User: The target is a helix-turn-helix transcriptional regulator from Mammaliicoccus.

Target sequence: MTVVIKSRYLKELMFLKGYNLSTLADEVSISISYMSQIINGKRTPSAMLATKLSKVFGVSVEELFTFKEKEESQHVQH

Starting nanobody, numbered sequentially along the chain: EVQLVESGGGLVQPGGSLTLSCAASGFTFSDSGMAWYRQAPGKKRELVAGITISLLIKYMDSVKGRFTISRDNAKNSVYLQMNSLRAEDTAVYYCAAQDMVDVNGPIYWGQGTLVTVSS

A model of the two together, with the target as the first chain:
Amino acid sequence: MTVVIKSRYLKELMFLKGYNLSTLADEVSISISYMSQIINGKRTPSAMLATKLSKVFGVSVEELFTFKEKEESQHVQH
Amino acid sequence: EVQLVESGGGLVQPGGSLTLSCAASGFTFSDSGMAWYRQAPGKKRELVAGITISLLIKYMDSVKGRFTISRDNAKNSVYLQMNSLRAEDTAVYYCAAQDMVDVNGPIYWGQGTLVTVSS
């Protein structure tokens, strides 16, 4: 099971709340580098961080994150 | 060379209506979130309404049900319909844009249009 943030949706929510990368990272108390990796799908957030981000935007974790099976088994199309 | 040009501000009586328009150029409008902010004298600039490229919309609580934001990507324009105007809506209204692909990119601002609600 892979948990990946919906990057475009997150960016839209950030716009509506007036957050940039730096201010969001500060709000949830993580480094800008870690936030950037999460936003770009390069790193899976911890369960605590996923909850914090969802709470910041007033959405459910399921709304903010995509839950995938392992990529190889799901994305192999012929 | 980014330009945001607001129009439609003016003097209006309480309970009246105005439509603000913002014409945009110099950037990819369809990749950008658009918003209206306002700033009254002595107050912080505040988000009034925002609309994303996927048409997610947010209003500040005090304008819900009275204001409507919309966008027309074919005309590179965003609008704010303001109904049931109140004295506390008096402010300079700014059109704002931000590229939603680059979250570290700048917010672009228009020059502002004054809305005065006075009896």

All structures here are modelled, so every effect on binding is a prediction rather than a measurement.

Does the I53P variant outperform the starting nanobody at binding?

Reply: Yes, it is predicted to outperform it, and becomes the running best. In the binder's CDR2 loop, I53 rests against target R8, whereas P53 lies against target E12. Proline is compact and restricts the backbone, which may hold the loop in a shape suited to that glutamate.

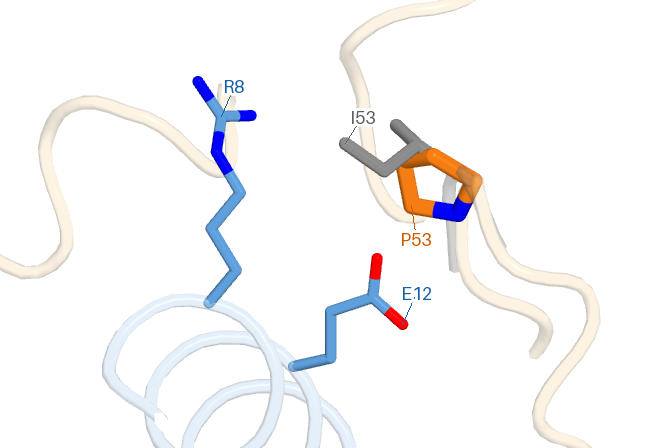
I53P beside target R8 and E12, with the old side chain gray, the new one orange and target residues blue. Throughout, dashed lines are the polar contacts of just the one model drawn; only those that persist from model to model count as bonds in the text.

User: What's the binding verdict on S54N?

Reply: Indifferent: no real change is predicted, so S54 stays. Both residues hydrogen-bond to target E12 through backbone and side chain. Asparagine adds some packing against E12 without benefit, suggesting that serine already supplies what this CDR2 position needs.

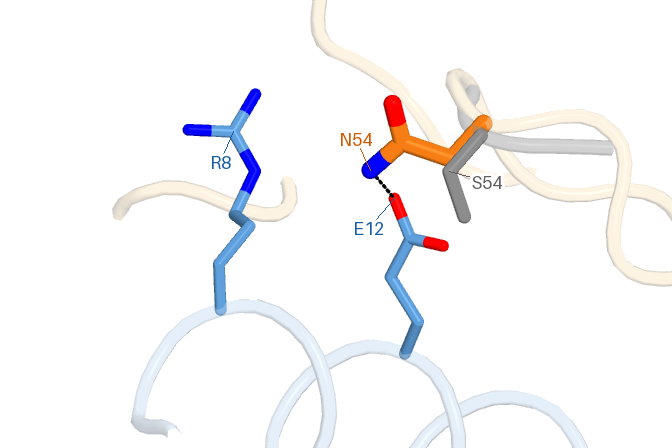
S54N with target R8 and E12.

User: Does P53R weaken or strengthen the binder's grip?

Reply: It weakens the predicted grip. Proline's contact with target E12 disappears, and the arginine sits near target R8. The two positive charges probably repel, and the loop may also miss proline's stiffness.

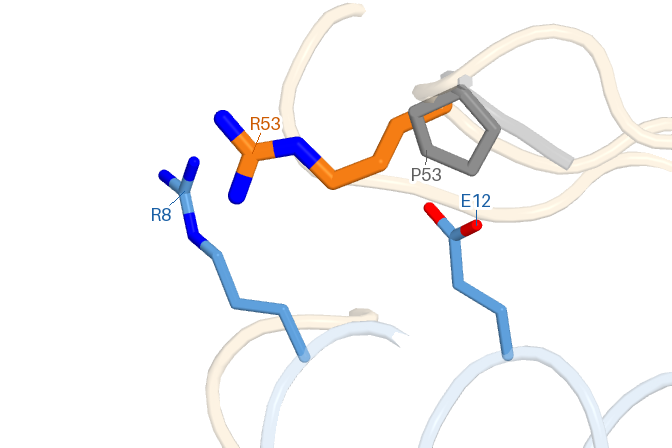
P53R with target R8 and E12.

User: Tell me whether T52G leaves binding better or worse than the running best.

Reply: Far worse, by prediction. T52 in CDR2 hydrogen-bonds to target E12 and nestles against both E12 and L16. Threonine's hydroxyl and methyl groups suit this mix of polar and greasy neighbours. Glycine has neither and only grazes E12.

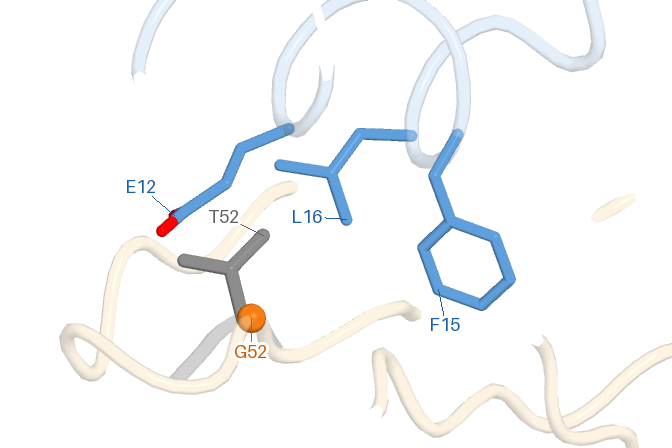
T52G with target E12, F15 and L16.

User: Does T52R/L56M outperform the running best?

Reply: No, it is predicted to underperform by a wide margin. In the running best, binder T52 engages target E12 and L16, and binder L56 leans on target Y9. The variant cannot be placed reliably on the target, so its contacts are unknown. Arginine may be too long for threonine's space, but the effects of the two substitutions cannot be separated.

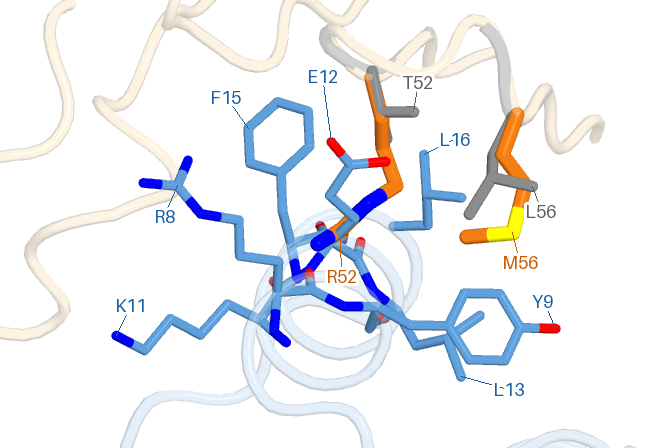
T52R/L56M laid onto the earlier design's pose, with target R8, Y9, K11, E12, L13, F15 and L16.

User: What's the verdict on L56V/N104M?

Reply: Unfavorable: weaker binding is expected. At binder position 56, the shorter valine meets target L16 instead of Y9. In CDR3, M104 rests on target L21 as asparagine does. Binder K58 is also no longer near the like charge of target K17, yet the variant still falls behind. Losing the tyrosine contact is a plausible cause, though either substitution could be responsible.

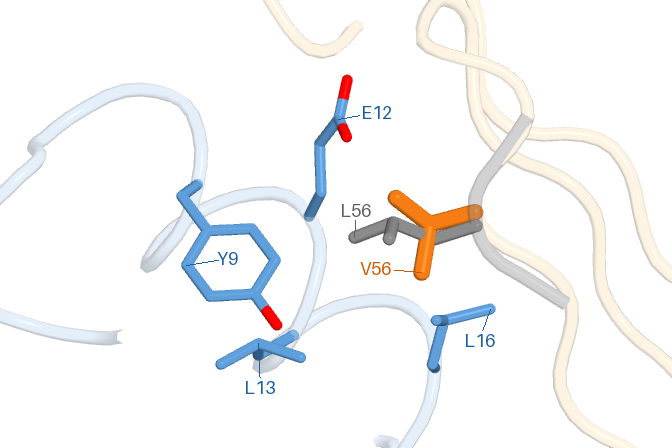
L56V with target Y9, E12, L13 and L16.

User: Does N104D weaken or strengthen the grip?

Reply: Neither: the modelled grip is essentially unchanged, and the running best stays as it is. Aspartate keeps the packing against target L21 and adds a hydrogen bond to its backbone. The cost of drawing a charged group partly out of water may offset that bond.

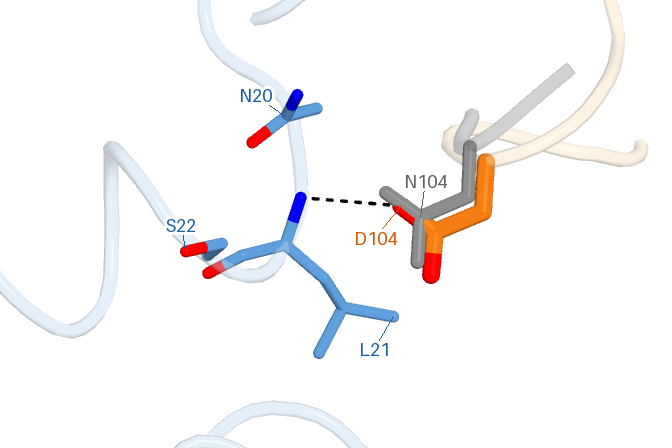
N104D with target N20, L21 and S22.

User: Is binding better or worse with M100L/N104D?

Reply: Better, in the prediction, and both substitutions join I53P in the running best. In CDR3, L100 contacts target E12 and F15 just as methionine does, while D104 again bonds to the backbone of target L21. Elsewhere, binder D31 gains a salt bridge with target R8, and binder K58 no longer sits near target K17. Since N104D alone makes little difference, the gain points to M100L, by itself or together with D104. The less flexible leucine may fit more snugly against the phenylalanine ring.

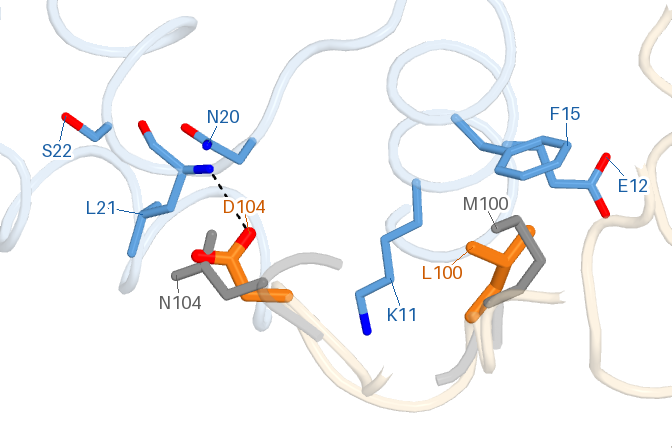
M100L/N104D with target K11, E12, F15, N20, L21 and S22.

User: Does P53L bind better than the running best?

Reply: No, its computed binding is far weaker. Leucine touches target R8 as well as E12, but the binder loses both the D31 salt bridge to R8 and the D104 bond to target L21. A bulkier residue without proline's constraint may shift the way the whole nanobody sits.

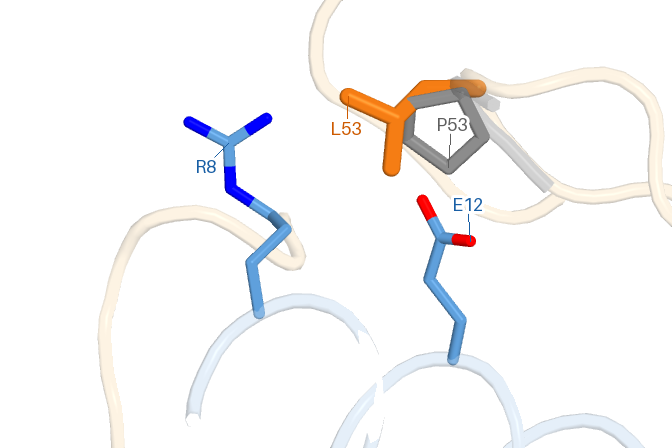
P53L with target R8 and E12.

User: What's the binding verdict on T52Y?

Reply: Strongly unfavorable: much weaker binding is predicted. Threonine has a defined fit against target E12 and L16, whereas the tyrosine variant yields no trustworthy bound arrangement. Tyrosine retains a hydroxyl, but on a large ring. Taken with the glycine trial, this suggests that the position needs a side chain of about threonine's size.

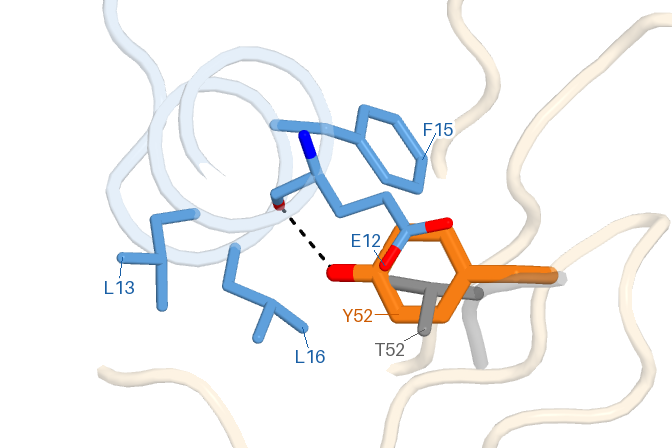
T52Y with target E12, L13, F15 and L16.

User: Does Q98V loosen or tighten the binder's hold?

Reply: It greatly loosens the predicted hold. Both glutamine and valine at this CDR3 position lie against target F15, so the contacts do not explain the drop. Glutamine's longer reach or its polar amide may support the loop in a way valine cannot.

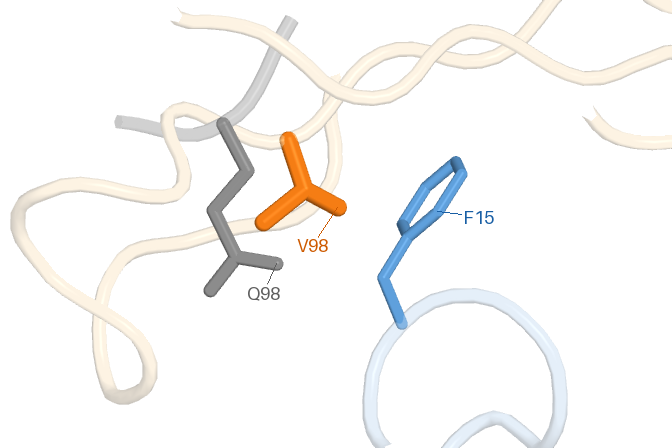
Q98V with target F15.

User: Tell me whether D104L leaves binding better or worse.

Reply: Worse, according to the prediction. Leucine gives up aspartate's hydrogen bond and packing at target L21 and settles against target K11 and M14. The salt bridge from binder D31 to target R8 also goes. A hydrocarbon side chain cannot hydrogen-bond to the target's backbone, and its new contacts apparently fail to make up for the losses.

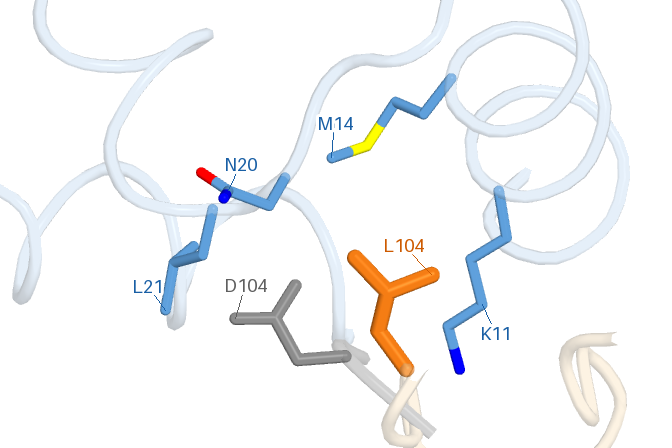
D104L with target K11, M14, N20 and L21.

User: Does A35Y outperform the running best?

Reply: No, it is expected to underperform. A35 in CDR1 only brushes target F15, while tyrosine presses against that residue and hydrogen-bonds to its backbone. Binder T52 gains contact with F15 too. These additions do not account for the result, though fitting in so large a ring may strain its surroundings.

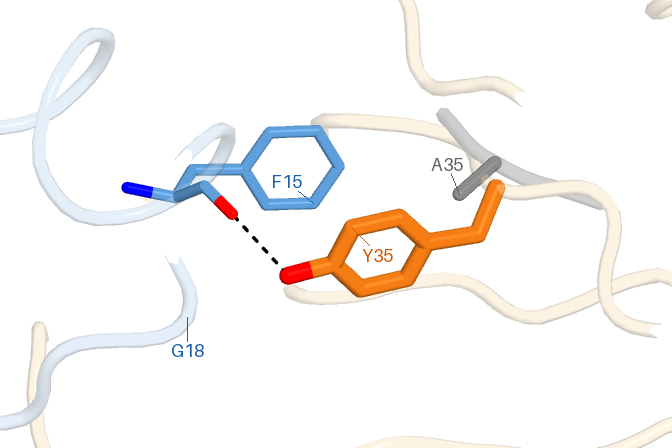
A35Y with target F15 and G18.

User: What's the verdict on G50Y/D104F?

Reply: Very unfavorable: predicted binding falls sharply. In the running best, G50 in CDR2 is just within reach of target L16, and binder D104 bonds to the backbone of target L21. With both aromatics present, the binder's placement is too uncertain to assign contacts. Crowding at position 50, the loss of a polar group at 104, or both could be to blame.

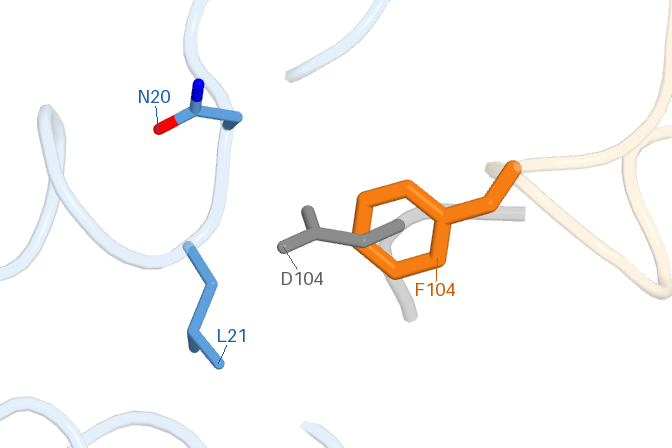
D104F with target N20 and L21.

User: Does S30I/V101R weaken or strengthen the grip?

Reply: It weakens the computed grip. S30 in CDR1 skims target R8, while I30 makes no consistent contact. In CDR3, the backbone hydrogen bond from V101 to target K11 gives way to a glancing touch from arginine, whose charge may be unwelcome near lysine. Binder D31 also loses its salt bridge, and binder K58 is back near target K17. Neither substitution is tested alone, so the cause stays open.

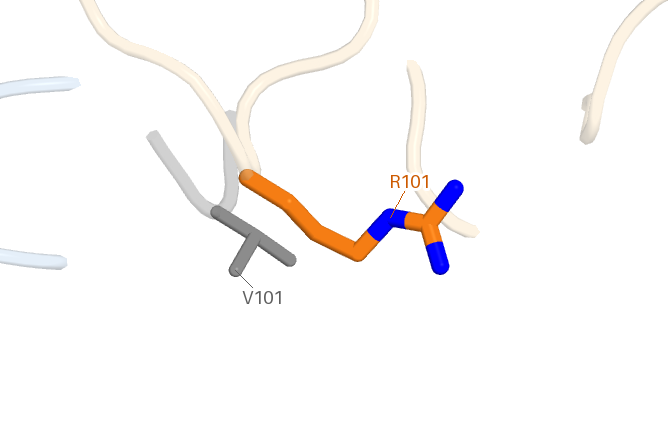
V101R, with no target residue close enough to be drawn.

User: Is S30V/T52A better or worse at binding than the running best?

Reply: Worse, as modelled. Binder A52 still touches target E12 but lacks threonine's hydrogen bond to it and the contact with target L16. Binder V30 loses serine's faint contact with target R8, and the binder's D31 salt bridge disappears. The result fits a need for threonine at position 52, although S30V may contribute.

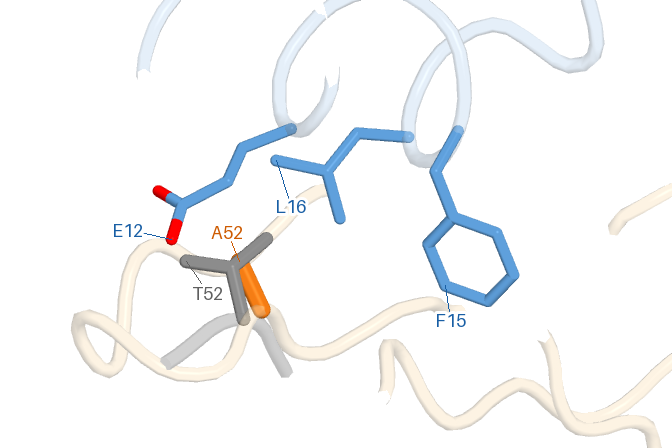
T52A with target E12, F15 and L16.

User: Does D102P outperform the running best at binding?

Reply: Yes, it is predicted to outperform it, and is carried forward. D102 in CDR3 has no lasting contact with the target, and proline only just reaches target K11, so direct contact explains little. Proline may instead steady the loop between binder V101 and V103, which both meet the target.

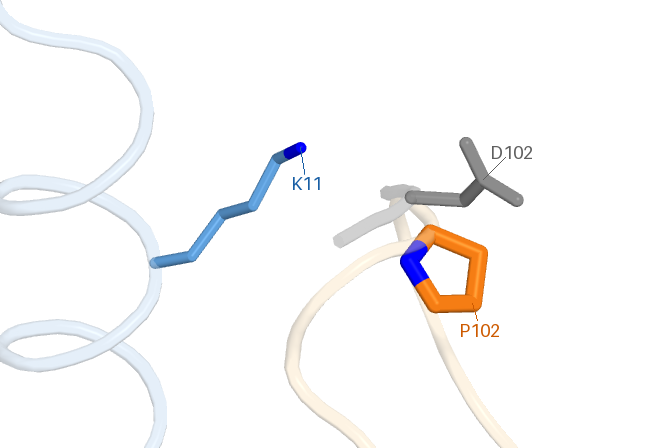
D102P with target K11.

User: Which design is best overall?

Reply: The I53P/M100L/D102P/N104D variant ranks highest. Its predicted binding is far better than that of the starting nanobody, with moderate confidence in the modelled interface.

Final sequence: EVQLVESGGGLVQPGGSLTLSCAASGFTFSDSGMAWYRQAPGKKRELVAGITPSLLIKYMDSVKGRFTISRDNAKNSVYLQMNSLRAEDTAVYYCAAQDLVPVDGPIYWGQGTLVTVSS

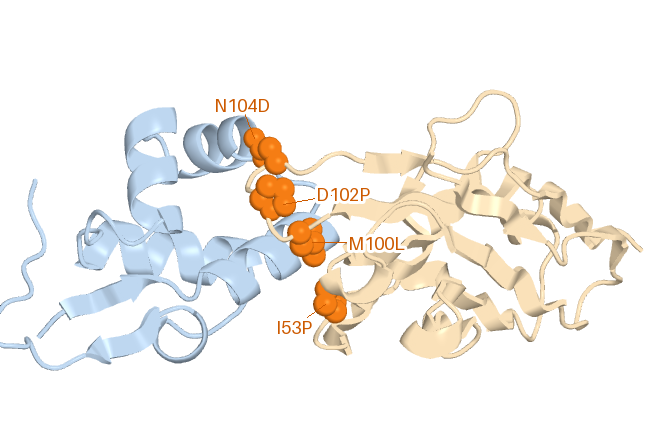
The whole final complex, with the target pale blue, the binder pale orange and side chains that differ from the start as orange spheres.

User: What does this target want from a binder?

Reply: The predictions favor a close fit around target E12 and its helical neighbours Y9, F15 and L16. In CDR2, that means threonine at 52 for hydrogen bonding and packing, compact proline at 53, and a small polar residue such as serine or asparagine at 54. Binder L56 and K58 supply the reach to lie against target Y9 and L16, respectively.

In CDR3, they favor glutamine at 98 and leucine at 100 against target F15, a backbone bond from V101 to target K11, and proline at 102. Binder V103 offers a hydrophobic surface to target L21, while D104 meets target N20 and bonds to the backbone of L21. Asparagine performs similarly at 104 where the two are compared, so a short polar side chain seems to suit it.

The predictions disfavor shrinking or enlarging binder position 52, large side chains at 53, valine at 98, tyrosine at 35 and greasy residues at 104. They also suggest keeping new positive charge away from target R8 and K11, and treating extra contacts with caution when they come at the expense of existing polar ones.